Student: The target is Gp52, with this sequence: MSVITDRFEAVDESGNKYNVVVRQDVIDTSTFAEQSSELSLKEYRLSNGEPLNRVSENVFRLVRSGVEITRI

The starting nanobody, numbered sequentially along its chain, is: QVQLQESGGGLVQPGGSLRLSCAASGSTSSIDQRGWYRQDPGKGRELVALILSGGITAYAGSVKGRFTISRDNAKNTVYLEMSSLKPEDTAVYYCNAIEELGEFDPNEFWGQGTQVTVSS

In silico complex, binder last:
Amino acid sequence: MSVITDRFEAVDESGNKYNVVVRQDVIDTSTFAEQSSELSLKEYRLSNGEPLNRVSENVFRLVRSGVEITRI
Amino acid sequence: QVQLQESGGGLVQPGGSLRLSCAASGSTSSIDQRGWYRQDPGKGRELVALILSGGITAYAGSVKGRFTISRDNAKNTVYLEMSSLKPEDTAVYYCNAIEELGEFDPNEFWGQGTQVTVSS
């Protein structure tokens, strides 16, 4: 099950702004003794659906163009 | 339009407990998830816990086992029960509500934040 865990704005070197949505899957990790869940690794996409690779904590790269954007 | 109002923040000693509340009003029937986030000074906002409209919950690893998110549908209120508090939990805590309009274009509503300070 996919959930939105964050949304933020980012900017490239030219000053263009981007909206980024972060999604994660909720993974069932329950045992017979305890119900529990975990969040998967984060998936980053622009509001238009374009995927991003994370370069560092606050820097991301557009997969198609290679443009780097920085979380504001 | 959804309005969120947080309460329950304050100063506690390490090992203490607090309960945060987030009352929602307005057009809440389309909300898909409610959550708690926190922000340290000079750092980004991080997810603490979330609860989906169907009742499924998830937690950040740093709070799992110590914090519990819950919901009272009759009061339209989401709670964060915090126990075994540490100085590292000091932050402004924000609640939010998310209405998924499209996969990548959510509608977000945020509270104004409540300060939690854990210090000896």

Tutor: Every structure and binding change here is computed rather than measured, reflecting how a model rates each variant's predicted interface.

Student: The first candidate is Y59L, in the binder's CDR2, where the tyrosine only grazes the target's L39. What happens?

Tutor: The mutation is predicted to be tolerated, ranking about level with the starting design, which remains the baseline. Leucine makes no lasting contact with the target, so the tyrosine's light touch probably contributes little.

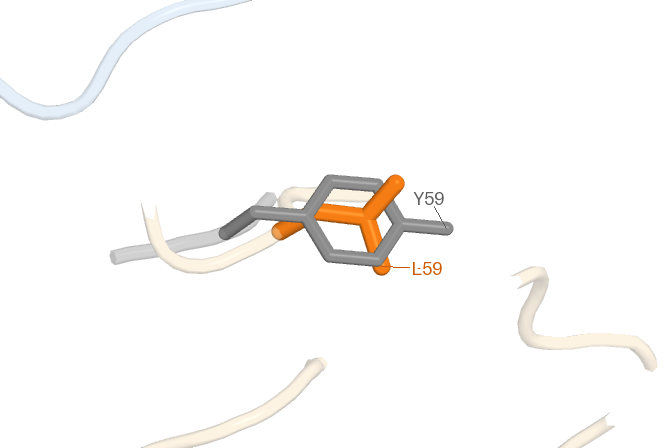
Y59L, with no target residue near enough to draw; close-ups show the old side chain in gray, the new one in orange and target residues in blue. Dashes in these pictures mark polar contacts in a single prediction; a bond that most other predictions lack is treated as absent in the text.

Student: Also in CDR2, L50 rests against the target's V3. What about L50R?

Tutor: It is predicted to weaken binding greatly, and the model cannot place the binder reliably. Leucine against valine is a hydrophobic pairing, and a long, charged arginine probably suits that spot poorly.

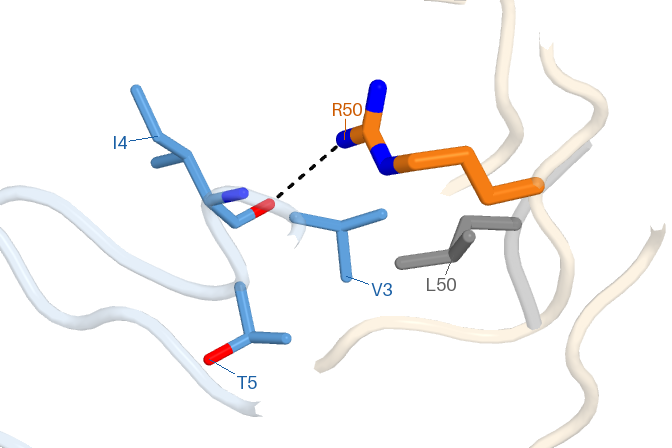
L50R, shown with the target's V3, I4 and T5.

Student: In CDR1, Q33 hydrogen-bonds to the backbone of the target's I4. How does Q33L fare?

Tutor: It ranks lower, and its binding arrangement is uncertain. Leucine is similar in size to glutamine, but its side chain cannot hydrogen-bond, so it may leave a polar backbone group on the target's strand without a partner.

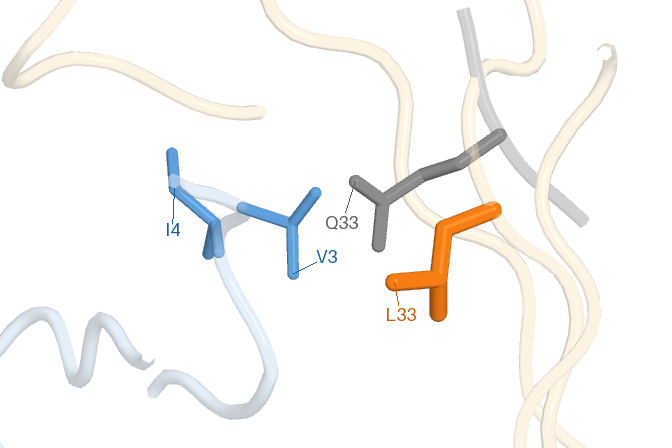
Q33L beside the target's V3 and I4.

Student: The next candidate combines L50E with F104Y. L50 contacts the target's V3, while F104, in CDR3, lies against its R45, S47 and G49.

Tutor: The pair is predicted to bind far more weakly, with no trustworthy placement, and is dropped. A charge beside V3 is a plausible cause, as with arginine, but this candidate cannot separate the two mutations.

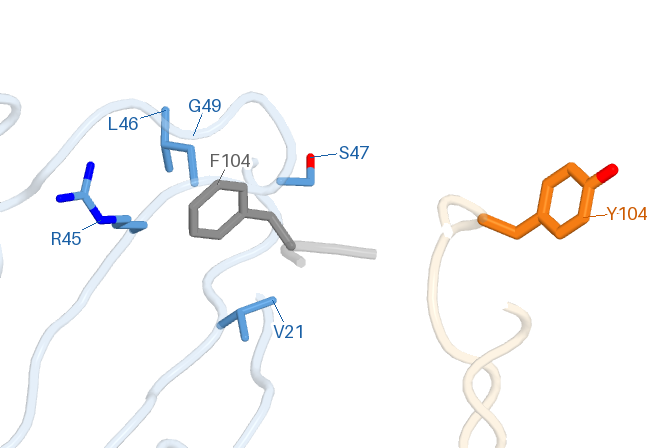
F104Y from the double mutant, laid onto the earlier design's pose, with the target's V21, R45, S47 and G49.

Student: And F104Y alone, replacing that same ring against the target's R45, S47 and G49?

Tutor: That is predicted to strengthen binding, and it becomes the baseline. Tyrosine keeps those contacts, reaches the target's R23 and hydrogen-bonds to R45, while the binder's P106 gains contact with the target's R7. A ring with a hydroxyl seems to suit this fairly polar patch. The result also points to L50E as the trouble in the previous pair.

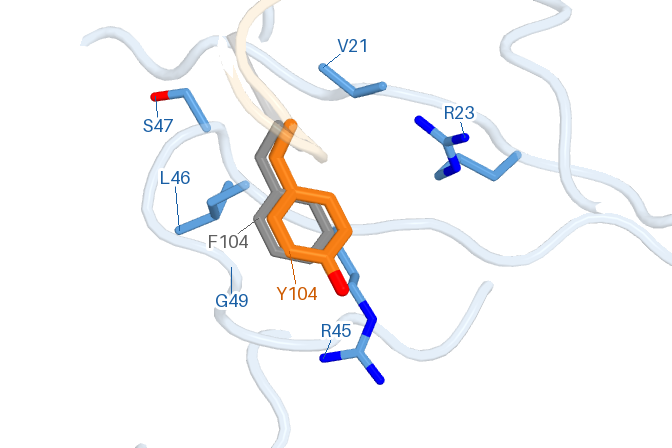
F104Y among the target's V21, R23, R45, S47 and G49.

Student: What does Q33K do, at the glutamine that bonds to the target's I4 backbone?

Tutor: The candidate ranks far lower, and no dependable complex emerges. Lysine can donate hydrogen bonds, but it is longer, charged and unable to accept them. Taken with leucine, this suggests that the site needs the particular geometry of glutamine's neutral amide.

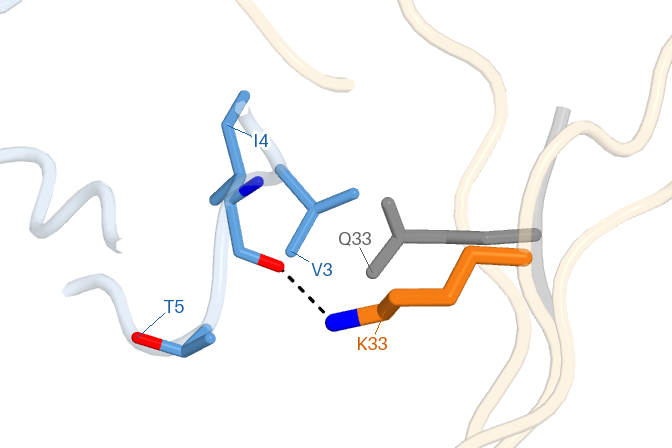
Q33K with the target's V3, I4 and T5.

Student: N107, in CDR3, has no persistent contact with the target. What comes of N107D?

Tutor: It is predicted to be advantageous and joins F104Y in the baseline. The aspartate makes no persistent contact either, but others shift. The binder's Q33, I56 and L101 gain contact with the target's V3, M1 and I4, respectively. The binder's E100 loses both I4 and its salt bridge to R23, and Y104 leaves R45.

Direct contacts at 107 don't explain the gain. The loop may settle differently, or extra negative charge may suit the arginines on this face of the target.

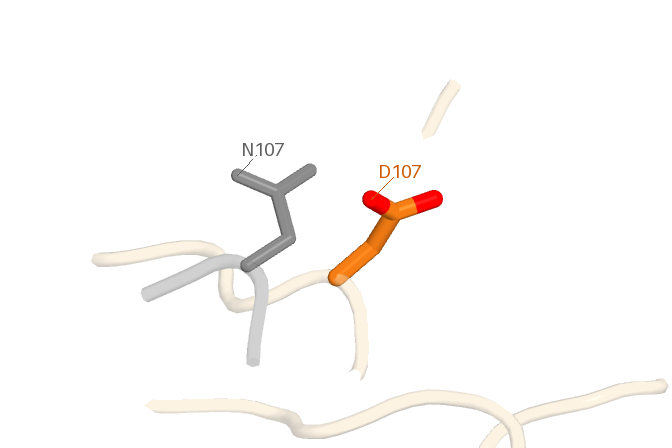
N107D, with no target residue close enough to be drawn.

Student: Now L52I with P106R. In CDR2, L52 touches the target's M1 and V3. P106 sits against the target's I4 and makes a backbone hydrogen bond to R7.

Tutor: Together they are predicted to be severely damaging, and the model finds no convincing way to seat the binder. Arginine removes proline's constraint on the loop and brings positive charge near R7, while isoleucine branches closer to the backbone than leucine. Either could be responsible.

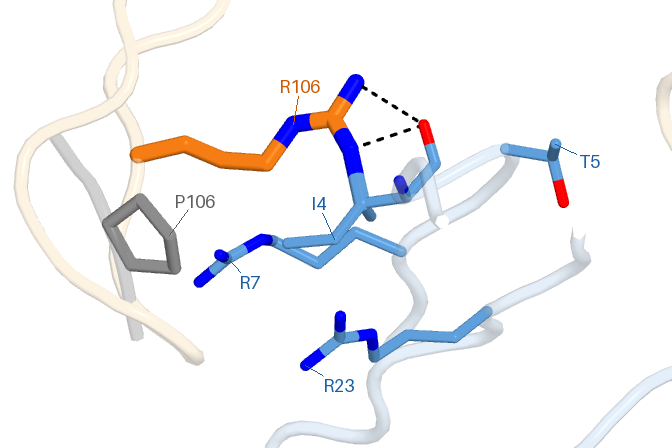
P106R from the double mutant, with the target's I4, T5, R7 and R23.

Student: How about L50W, exchanging the leucine against the target's V3 for tryptophan?

Tutor: This one ranks far below the baseline, with its position on the target unresolved. Tryptophan is largely hydrophobic, so avoiding charge is apparently not enough. Its double ring is probably too bulky for the space.

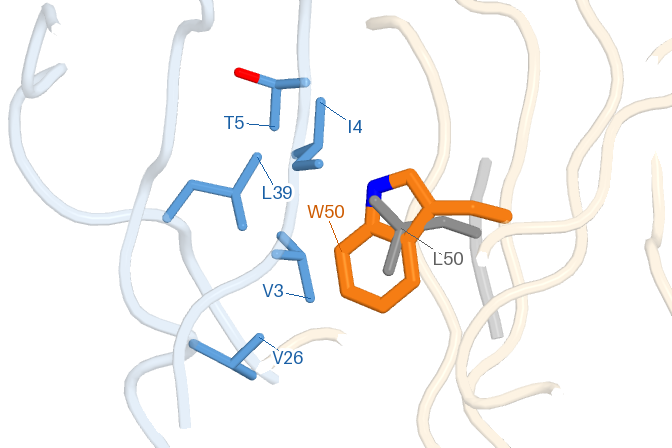
L50W with the target's V3, I4, T5, V26 and L39.

Student: Another candidate pairs I56V with E108Q. I56, in CDR2, contacts the target's M1 and V26. E108, in CDR3, lies against the target's R7 and forms a salt bridge with it.

Tutor: It is predicted to bind more tightly, so both mutations enter the baseline. Valine keeps V26 but lets go of M1, and glutamine only brushes I4 and R7. The binder's D105 gains contact with the target's V21, while P106 loses its backbone bond to R7.

These mostly lighter contacts don't account for the improvement, and neither mutation can take the credit alone. The salt bridge from 108 does appear dispensable in this setting.

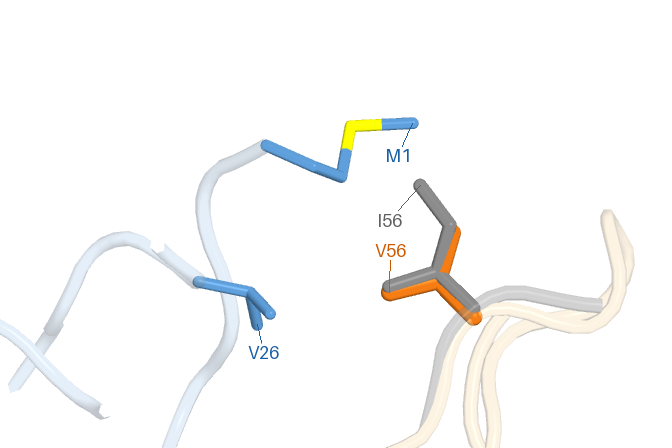
I56V from the double mutant, beside the target's M1 and V26.

Student: P106 still rests against the target's I4. What is the prediction for P106M?

Tutor: It is predicted to weaken binding sharply, leaving no reliable picture of the complex. Methionine offers hydrophobic surface but is long and flexible. Both candidates lacking this proline fare badly, which suggests that its compact ring holds CDR3 in a useful shape.

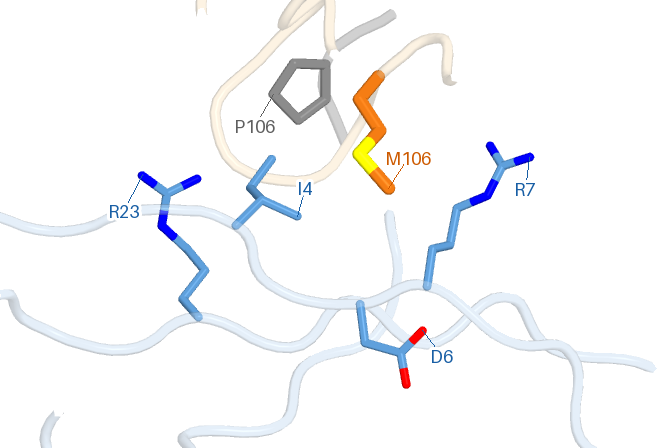
P106M with the target's I4, D6, R7 and R23.

Student: And Q33F, putting a ring where glutamine bonds to the target's I4 backbone?

Tutor: It ranks much lower, and the model is unsure where the binder sits. Phenylalanine adds bulk and has no side-chain group to make that bond. Leucine, lysine and phenylalanine all lack the amide, which is the simplest explanation for their shared direction.

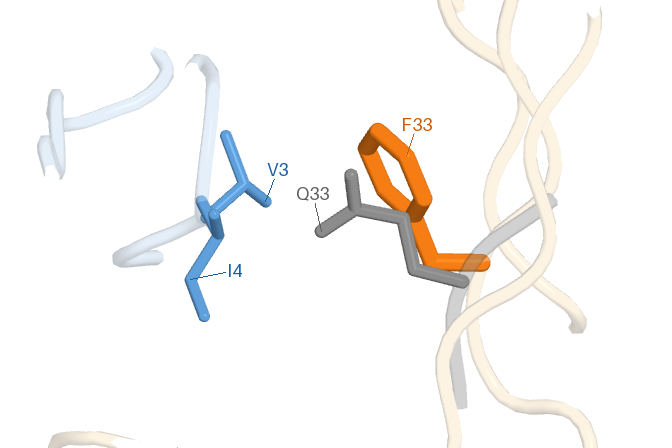
Q33F next to the target's V3 and I4.

Student: What about T57R with Y104D? T57, in CDR2, hydrogen-bonds through its backbone to the target's S37, and Y104 now lies against the target's N48 and G49.

Tutor: The combination is predicted to bind much more weakly. Yet R57 keeps the backbone bond, and D104 still touches N48 and G49. The binder's P106 regains its backbone bond to R7 and Q108 settles against that arginine, while D105 loses V21.

The contacts don't clearly explain so large a drop. A small, charged aspartate may be a poor substitute for a broad ring, but T57R could also contribute.

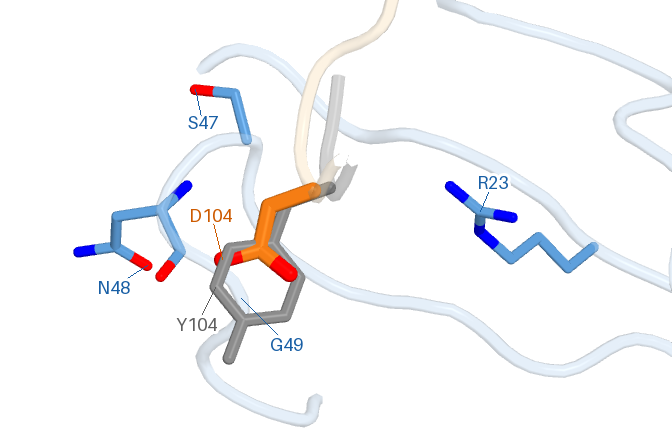
Y104D from the double mutant, with the target's R23, S47, N48 and G49.

Student: Then there is Y59I with L101P. Y59 skims the target's L39. L101, in CDR3, contacts the target's I4 and makes a backbone hydrogen bond to R23.

Tutor: The pair is predicted to be highly damaging. Neither new residue keeps a stable hold on the target, although the binder's Y104 picks up a backbone bond to R23. Proline lacks a backbone NH and restricts the loop, so it may disrupt both of leucine's roles. Since Y59L is tolerated, L101P is the likelier cause, though it is not isolated.

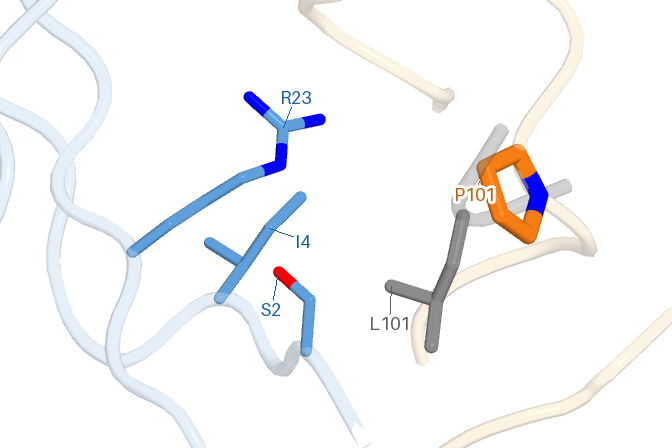
L101P from the double mutant, with the target's S2, I4 and R23.

Student: How does V56I with Y104E compare? V56 touches the target's V26, and Y104 covers its N48 and G49.

Tutor: It ranks far lower. The restored isoleucine reaches M1 as well as V26, but glutamate makes only glancing contact with V21, R23 and S47 through G49. Again P106 and Q108 gain their interactions with R7, and D105 loses V21.

Isoleucine at 56 is present in earlier baselines, so suspicion falls mainly on Y104E. Both candidates with an acid at 104 drop steeply, hinting that the ring matters, although each carries a second mutation.

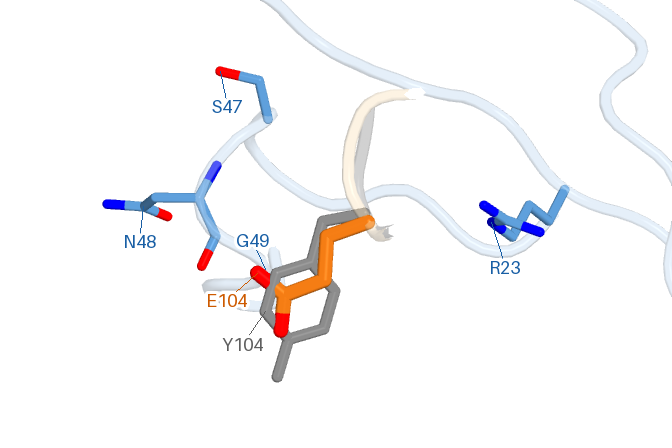
Y104E from the double mutant, with the target's R23, S47, N48 and G49.

Student: What does L50F do at the leucine that meets the target's V3?

Tutor: It is predicted to weaken binding substantially. Phenylalanine touches V3, V26 and L39, but the binder's A58 loses contact with V26. The ring may crowd its neighbours, so touching more residues need not mean fitting better. All the replacements tried at 50 are either charged or bulkier than leucine.

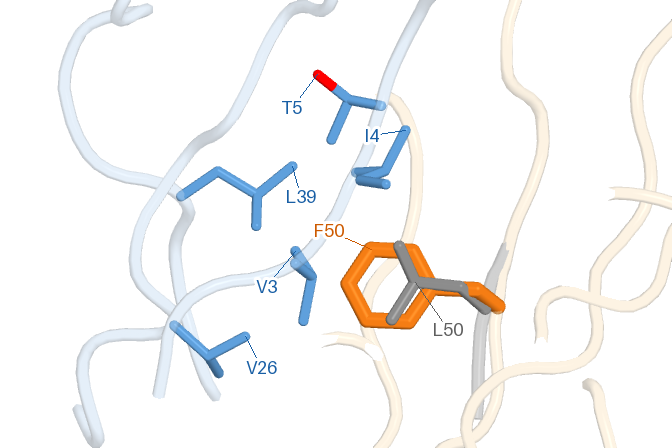
L50F among the target's V3, I4, T5, V26 and L39.

Student: Which design comes out best overall?

Tutor: The one carrying I56V, F104Y, N107D and E108Q. It ranks far above the start, with a confidently predicted interface. Its sequence is: QVQLQESGGGLVQPGGSLRLSCAASGSTSSIDQRGWYRQDPGKGRELVALILSGGVTAYAGSVKGRFTISRDNAKNTVYLEMSSLKPEDTAVYYCNAIEELGEYDPDQFWGQGTQVTVSS

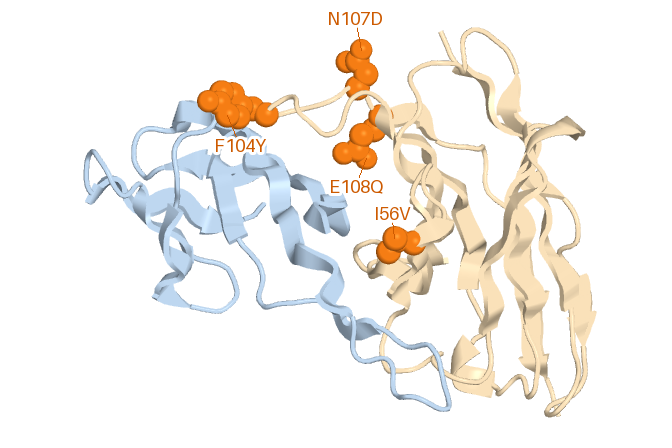
The whole final complex, with the target in pale blue, the binder in pale orange and side chains that differ from the start as orange spheres.

Student: So what does this target want from a binder?

Tutor: The predictions favor a close fit along the target's first strand, from M1 to T5. The binder's Q33 and framework Y37 hydrogen-bond to that backbone, while L47, L50, L52, I98, L101 and P106 supply nonpolar contacts. The best evidence is for a neutral amide at 33, a leucine-sized hydrophobic side chain at 50 and proline at 106.

Alongside, the binder's V56 and A58 meet the target's V26, and T57 and K64 bond to S37. In CDR3, the backbones of L101 and E103 hold the target's R23, and D105 forms a salt bridge with R7, though several of these positions are untested. Tyrosine is preferred at 104, against the target's loop around G49, and aspartate at 107. Valine at 56 and glutamine at 108 are supported only as a pair.

The predictions argue against charge or large rings at 50, losing the amide at 33 and replacing P106. Less certainly, they also disfavor acids at 104 and proline at 101.